Researcher: The target is thioredoxin from Actinomycetes: MSNARDVTAETFDTEVLQSSKPVVVDFWADWCRPCLAFAPILDQLASDHSDKINLVKVDTEAEPQLAAKYGIMALPTLKVFVNGEVVNSLSGLRSKAALETELAGILS

The starting nanobody, numbered sequentially along its chain, is: EVQLVESGGGQVETGGSLRLSCQASGSTYGIGAAAWFRQRPGKEREFVATISRSGDSTTYGSSVKGRFTISRDNAKSTVYLQMNSLKPEDTAVYYCYALLGYRLSWGQGTQVTVSS

The predicted pose of the binder on its target:
Amino acid sequence: MSNARDVTAETFDTEVLQSSKPVVVDFWADWCRPCLAFAPILDQLASDHSDKINLVKVDTEAEPQLAAKYGIMALPTLKVFVNGEVVNSLSGLRSKAALETELAGILS
Amino acid sequence: EVQLVESGGGQVETGGSLRLSCQASGSTYGIGAAAWFRQRPGKEREFVATISRSGDSTTYGSSVKGRFTISRDNAKSTVYLQMNSLKPEDTAVYYCYALLGYRLSWGQGTQVTVSS
Repeated sequence: MSNARDVTAETFDTEVLQSSKPVVVDFWADWCRPCLAFAPILDQLASDHSDKINLVKVDTEAEPQLAAKYGIMALPTLKVFVNGEVVNSLSGLRSKAALETELAGILS
Repeated sequence: EVQLVESGGGQVETGGSLRLSCQASGSTYGIGAAAWFRQRPGKEREFVATISRSGDSTTYGSSVKGRFTISRDNAKSTVYLQMNSLKPEDTAVYYCYALLGYRLSWGQGTQVTVSS
């Protein structure tokens, strides 16, 4: 289970696009085993870097229109937003250490 | 390889109806949540409708609500868009987008042309 806030098409603008902090958006589904394995990794990342990033999640079964808008082609996928623009896109399960390397530009 | 294939497009007069189909071929997973989008001439793709995997939950874009109905037949791995009371403004290429296993895929599109 993830502690990340659920966002929908109706809340995405406020929670992601208008955020003053970088936002890591986890596109996932509850039947997606790699997505479920990724959730605790993402929770720990967000906890360890809470002064630098926000973590939210989008359920692609509930919000396929958001997945389409941001070109999601596989689950899980992270989209990283800074000042309302996508600055990184990461597909697939990976370790916290790998994420910290890949996102160093927003975590340092 | 699994593909989504749209069909059912064509030309129709204002006020007419068309039914589009989006069928997954070769899929062992069936179609998950799905959506229809359309691209009007000179415009970006825009949202038309969504349907949940079970079919119990649907949403619609404001310009089509009340006229279009999204539905599905999971035994046939097919999602449908019933388009009624068509207007010239509905002229577009219509695309389906859907979950197939852990992947999300677009179909190739089907042209709908609504004449005055």

Modeller: All structures and outcomes here are computed predictions, not laboratory measurements.

Researcher: What happens with Y97L and R103K, both in the binder's CDR3?

Modeller: Predicted binding is greatly reduced, and the nanobody no longer docks convincingly. Y97 lies against target A67 and A68 and hydrogen-bonds to their backbone and that of I72, while R103 only grazes target M73 and A74. Leucine cannot supply those hydrogen bonds, making it the likelier cause, though the edits are not separated.

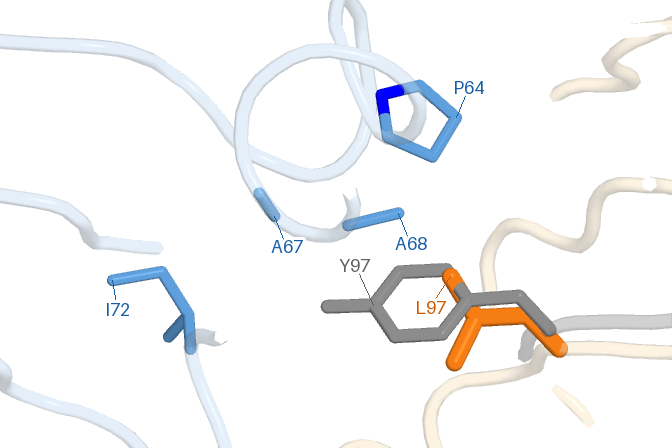
Y97L near target P64, A67, A68 and I72, with the old side chain gray, the new one orange and target residues blue. Here and below, any dashes link polar atoms that lie close in one sampled model; the text follows the consensus of the predictions, so the two can differ.

Researcher: What about S54R in CDR2 with L104F in CDR3?

Modeller: This candidate comes out ahead in the prediction and becomes the parent. Neither residue at 54 holds a steady contact. F104 keeps leucine's contacts with target I72, M73 and L75, including the backbone hydrogen bond to M73, and also reaches T60 and A67. The ring plausibly fills this mostly hydrophobic patch better, although S54R may contribute. Target E61 loses its salt bridge with binder R53 and its contact with L99.

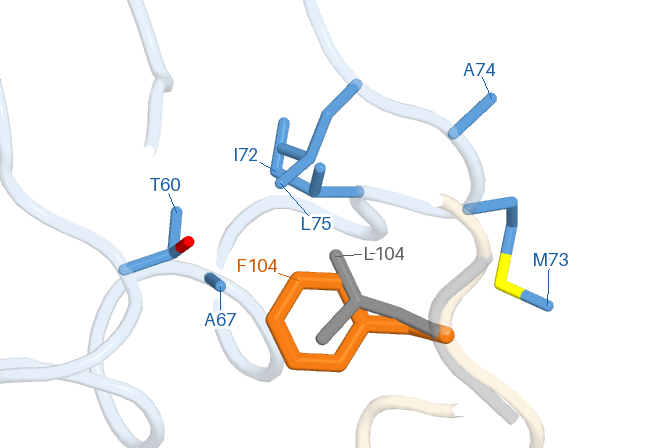
L104F with target T60, A67, I72, M73 and L75.

Researcher: How does S52R in CDR2 fare?

Modeller: The modelled interface improves, so the edit is carried forward. Serine has no steady partner, whereas arginine reaches target A62, and binder R53 regains its salt bridge to E61. A long, positive side chain probably suits this acidic target loop.

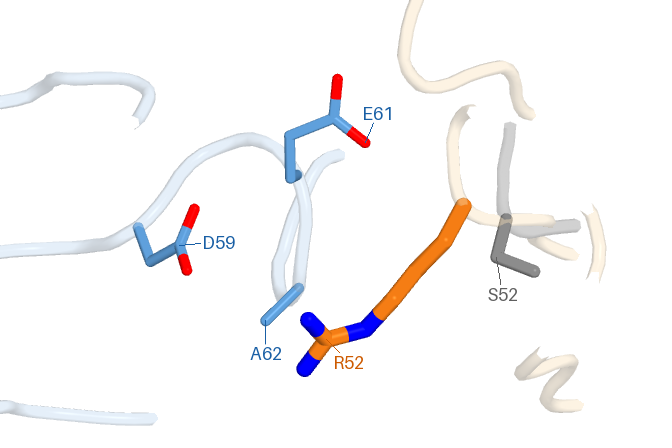
S52R with target D59, E61 and A62.

Researcher: And R53A, next door?

Modeller: It scores below the parent. R53 makes a salt bridge and a backbone hydrogen bond with target E61, which alanine hardly reaches. Losing those links likely explains the drop.

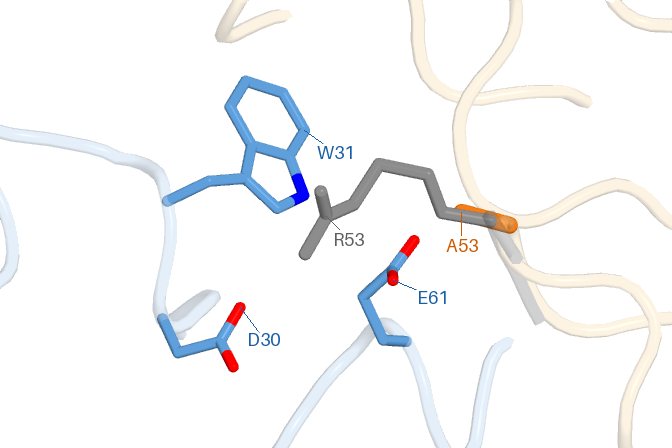
R53A with target D30, W31 and E61.

Researcher: What does R52Y do together with Y102D in CDR3?

Modeller: The candidate is expected to be a much weaker binder. Y52 still meets target A62, but without a charge. Y102 rests against target C32 and P34 and pairs backbone to backbone with L75, while aspartate trades all that for contact with W31. Binder R53 also loses its backbone bond to E61, and L99 leaves target L75. A carboxylate seems ill suited to this nonpolar surface, but either edit could be responsible.

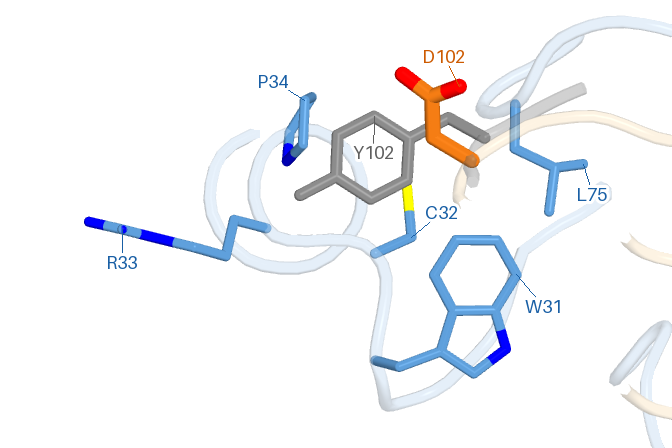
Y102D with target W31, C32, P34 and L75.

Researcher: What about Y102L alone?

Modeller: Predicted binding is reduced. Leucine retains the contacts with target C32 and P34 and the backbone bond to L75, so the contacts don't explain it. Perhaps a flat ring covers this surface better than a branched chain.

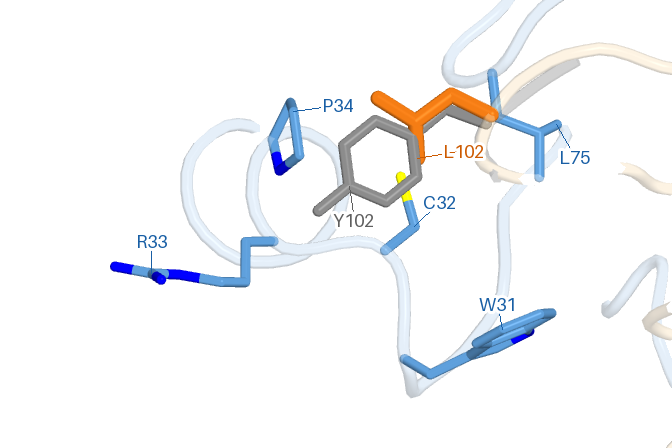
Y102L with target W31, C32, P34 and L75.

Researcher: How does Y97A turn out?

Modeller: It falls far behind in the prediction, with no reliable binding position. Alanine can neither cover target A67 and A68 as the ring does nor reach the backbone with a hydroxyl. This single edit suggests that tyrosine anchors the binder at the end of that helix.

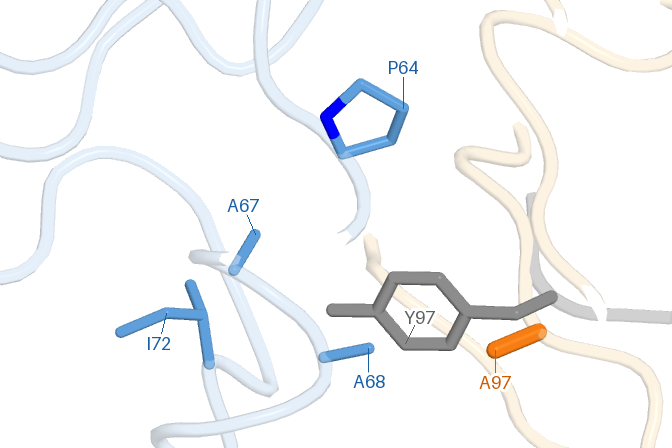
Y97A with target P64, A67, A68 and I72.

Researcher: Suppose Y102L is combined with Y29D in CDR1?

Modeller: The pair scores below the parent, as Y102L does alone. Binder position 29 has no lasting contact either way. L102 keeps tyrosine's partners and adds target W31, while binder R103 slips off A74. Nothing suggests that Y29D makes up for the missing ring.

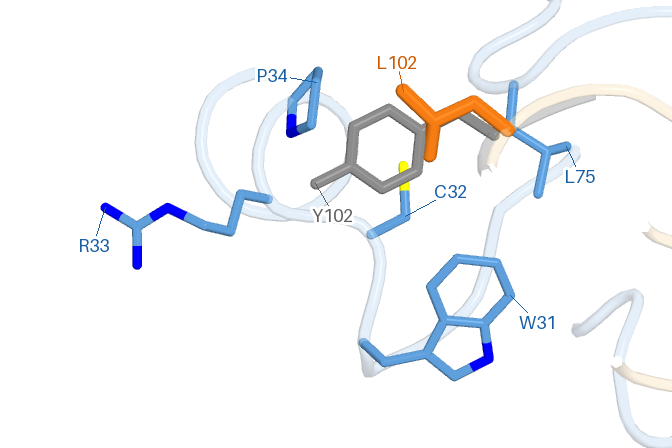
Y102L with target W31, C32, P34 and L75.

Researcher: What does F104M do?

Modeller: The modelled interface deteriorates sharply. Methionine preserves the backbone bond to target M73 but settles against I72 instead of T60 and A67. Binder A33 also loses target P64, and R103 loses A74. With leucine likewise missing T60 and A67, I infer that this pocket prefers a broad, rigid ring.

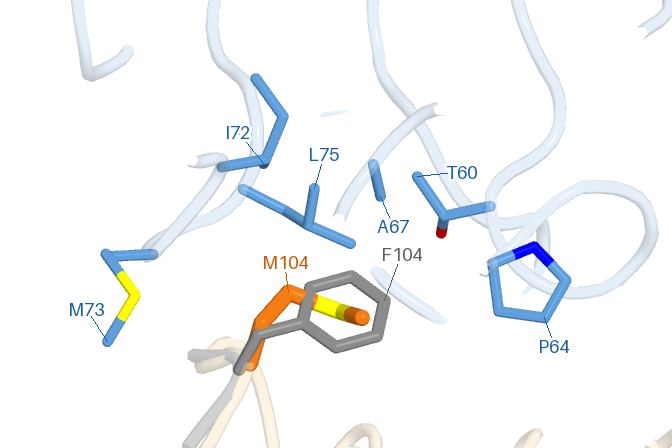
F104M with target T60, A67, I72 and M73.

Researcher: What about A33N in CDR1?

Modeller: Predicted binding is far lower, and no convincing complex forms. A33 sits against target E61 and P64, with a backbone hydrogen bond to E61. There is probably too little room for asparagine.

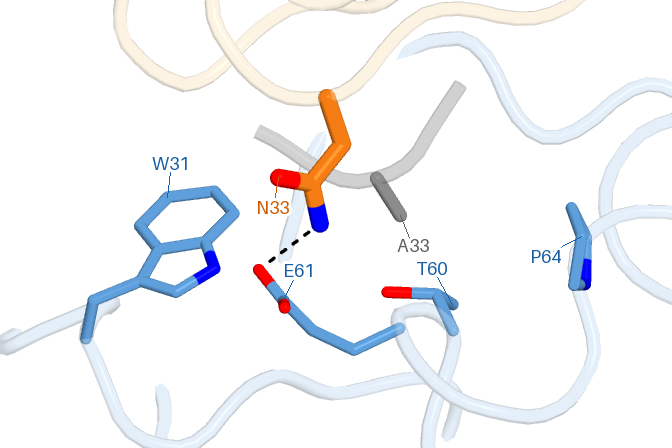
A33N with target W31, T60, E61 and P64.

Researcher: And R52K with L99W in CDR3?

Modeller: That candidate scores far below the parent. K52 still touches target A62, and W99 meets W31 and L75 as leucine does. Around them, binder A33 loses P64, R53 loses its backbone bond to E61, and Y102 loses C32. Bulky tryptophan may push the surfaces apart, but its effect cannot be separated from lysine's.

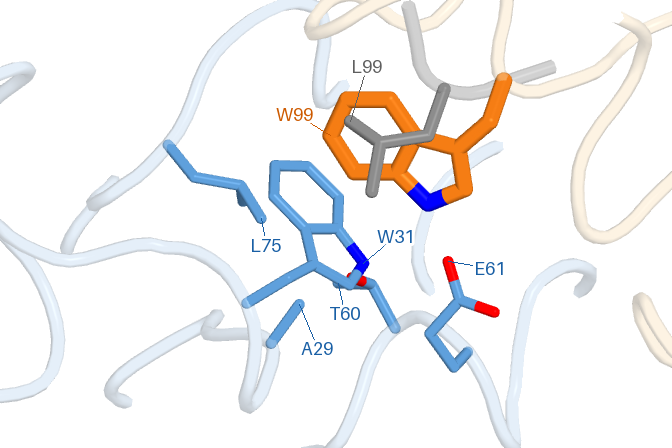
L99W with target W31, E61 and L75.

Researcher: How does A33G fare?

Modeller: Predicted binding is improved, and this becomes the parent. Glycine gives up alanine's nonpolar contacts with target E61 and P64 but keeps the backbone bond to E61. Binder framework residues F37 and F47 now reach P64, and T50 in CDR2 hydrogen-bonds to the E61 backbone. The arginines rearrange too: R52 leaves A62 for salt bridges with D59 and E61, while R53 gives up its bridge and lies against W31. Removing the methyl group seemingly lets the target sit closer, which also fits the asparagine result.

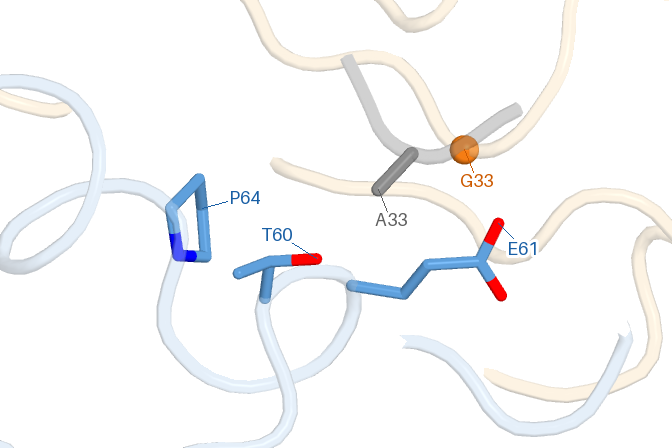
A33G with target T60, E61 and P64.

Researcher: What follows from R52S with Y102R?

Modeller: A much weaker binder is expected. Serine loses the salt bridges to target D59 and E61, while R102 keeps tyrosine's contacts with W31, C32, P34 and L75. Binder L99 gains contact with E61, but F37 and F47 lose P64, and T50 loses its hydrogen bond. The contacts point toward position 52, without clearing Y102R.

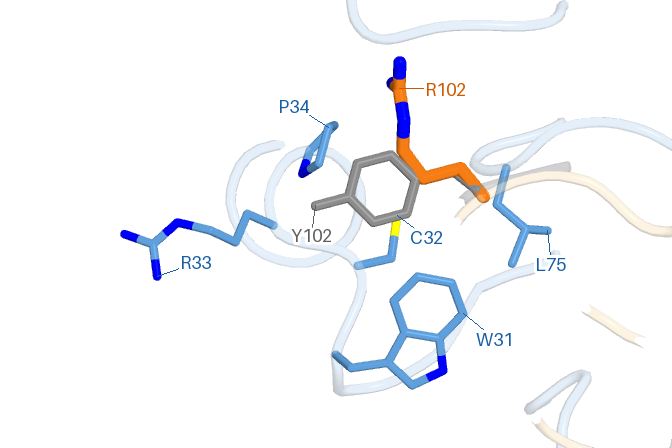
Y102R with target W31, C32, P34 and L75.

Researcher: What about R53Y?

Modeller: It comes out behind in the prediction. Arginine's contact with target W31 gives way to a backbone hydrogen bond with E61. That exchange alone doesn't explain the decline, though tyrosine, like alanine, removes a positive charge near an acidic loop.

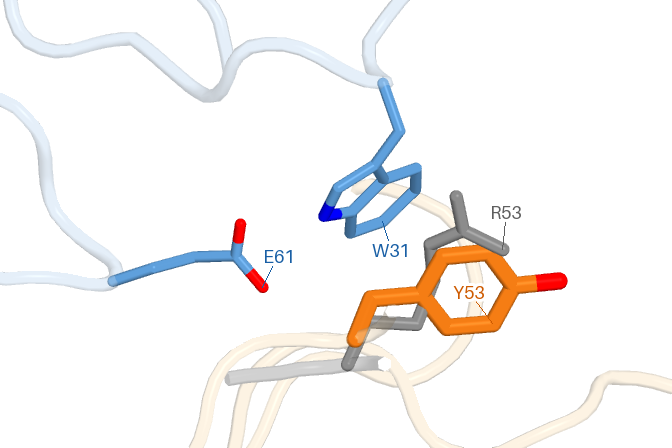
R53Y with target W31 and E61.

Researcher: And A35L in CDR1?

Modeller: Predicted binding drops steeply, and the binder's placement becomes uncertain. A35 lies directly against target P64, so leucine probably crowds the proline out of a snug site.

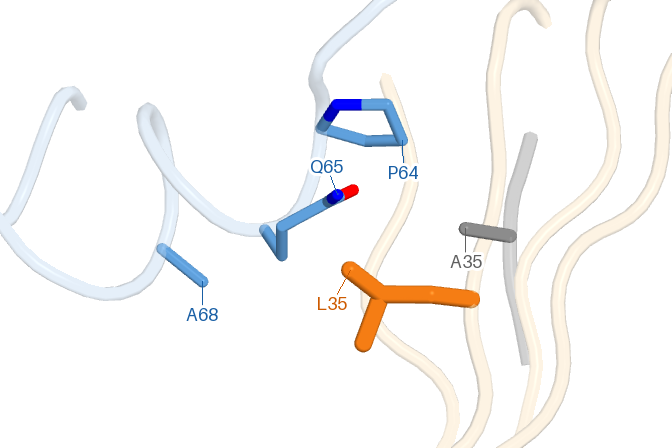
A35L with target P64, Q65 and A68.

Researcher: How does R52G do?

Modeller: The modelled interface deteriorates greatly. Glycine forms no salt bridges with target D59 and E61 and only brushes the latter. Binder F47 also loses P64, and T50 its bond to the E61 backbone, suggesting that the arginine holds neighbouring contacts in place.

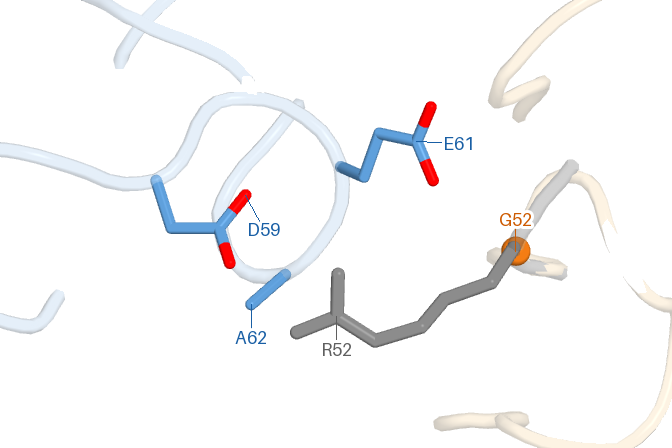
R52G with target D59, E61 and A62.

Researcher: What about R52S by itself?

Modeller: It too scores far below the parent. The salt bridges vanish, along with the F37 and F47 contacts to target P64 and the T50 hydrogen bond, although binder R53 moves against E61. R52S is therefore enough for a large predicted loss without Y102R, probably because serine lacks both reach and charge.

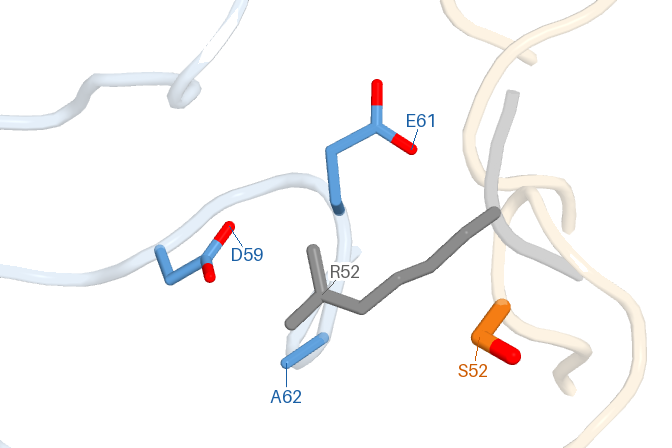
R52S with target D59, E61 and A62.

Researcher: What happens with R53T and Y97K?

Modeller: Predicted binding is strongly reduced. T53 replaces arginine's nonpolar contact with target W31 by hydrogen bonds to W31 and E61. K97 merely skims P64, A67, A68 and I72, losing tyrosine's close fit and its hydrogen bonds. Binder F104 gains contact with M73, but A35, T50 and R103 lose their links to P64, the E61 backbone and A74, respectively. Y97A makes the missing tyrosine a likely cause, though R53T may add to it.

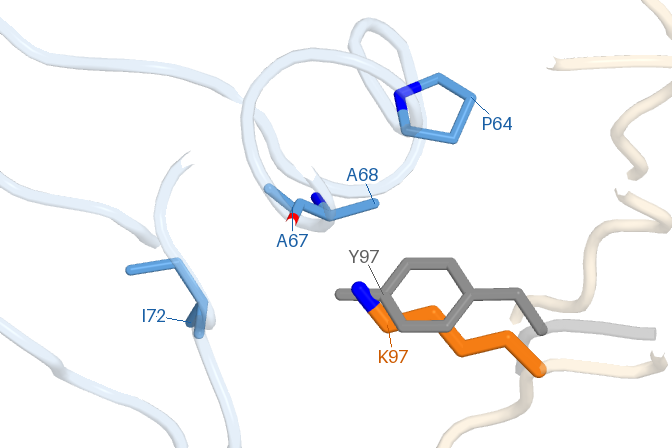
Y97K with target P64, A67, A68 and I72.

Researcher: Which design is best overall?

Modeller: The one carrying A33G, S52R, S54R and L104F, which has a confidently modelled interface and is predicted to bind far better than the start: EVQLVESGGGQVETGGSLRLSCQASGSTYGIGGAAWFRQRPGKEREFVATIRRRGDSTTYGSSVKGRFTISRDNAKSTVYLQMNSLKPEDTAVYYCYALLGYRFSWGQGTQVTVSS

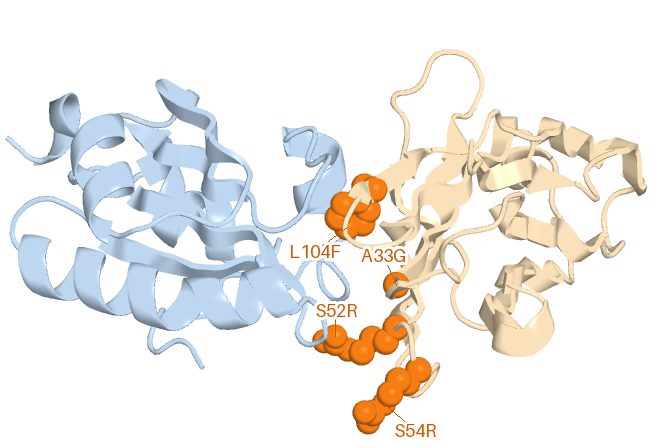
The final complex, with the target pale blue, the binder pale orange and side chains that differ from the start as orange spheres.

Researcher: What does this target want from a binder?

Modeller: The predictions favor aromatic rings at three CDR3 positions. Y97 covers target P64, A67 and A68 and hydrogen-bonds to the backbone of A68 and I72. F104 fills the patch formed by T60, A67, I72 and L75, and Y102 lies over W31, C32 and P34. The backbones of Y102 and F104 also pair with target L75 and M73, respectively, while binder L99 adds hydrophobic contact with W31 and L75.

In CDR2, they favor arginine at 52, facing target D59 and E61, and at 53, beside W31. The value of R54 on its own is unknown. Near target E61 and P64, they favor very small residues, glycine at binder position 33 and alanine at 35, apparently so that F37, F47 and T50 can close in.

The predictions argue against adding bulk at 33 or 35, removing either arginine at 52 or 53, and replacing the rings at 97, 102 or 104, even with hydrophobic side chains that keep many of the same contacts.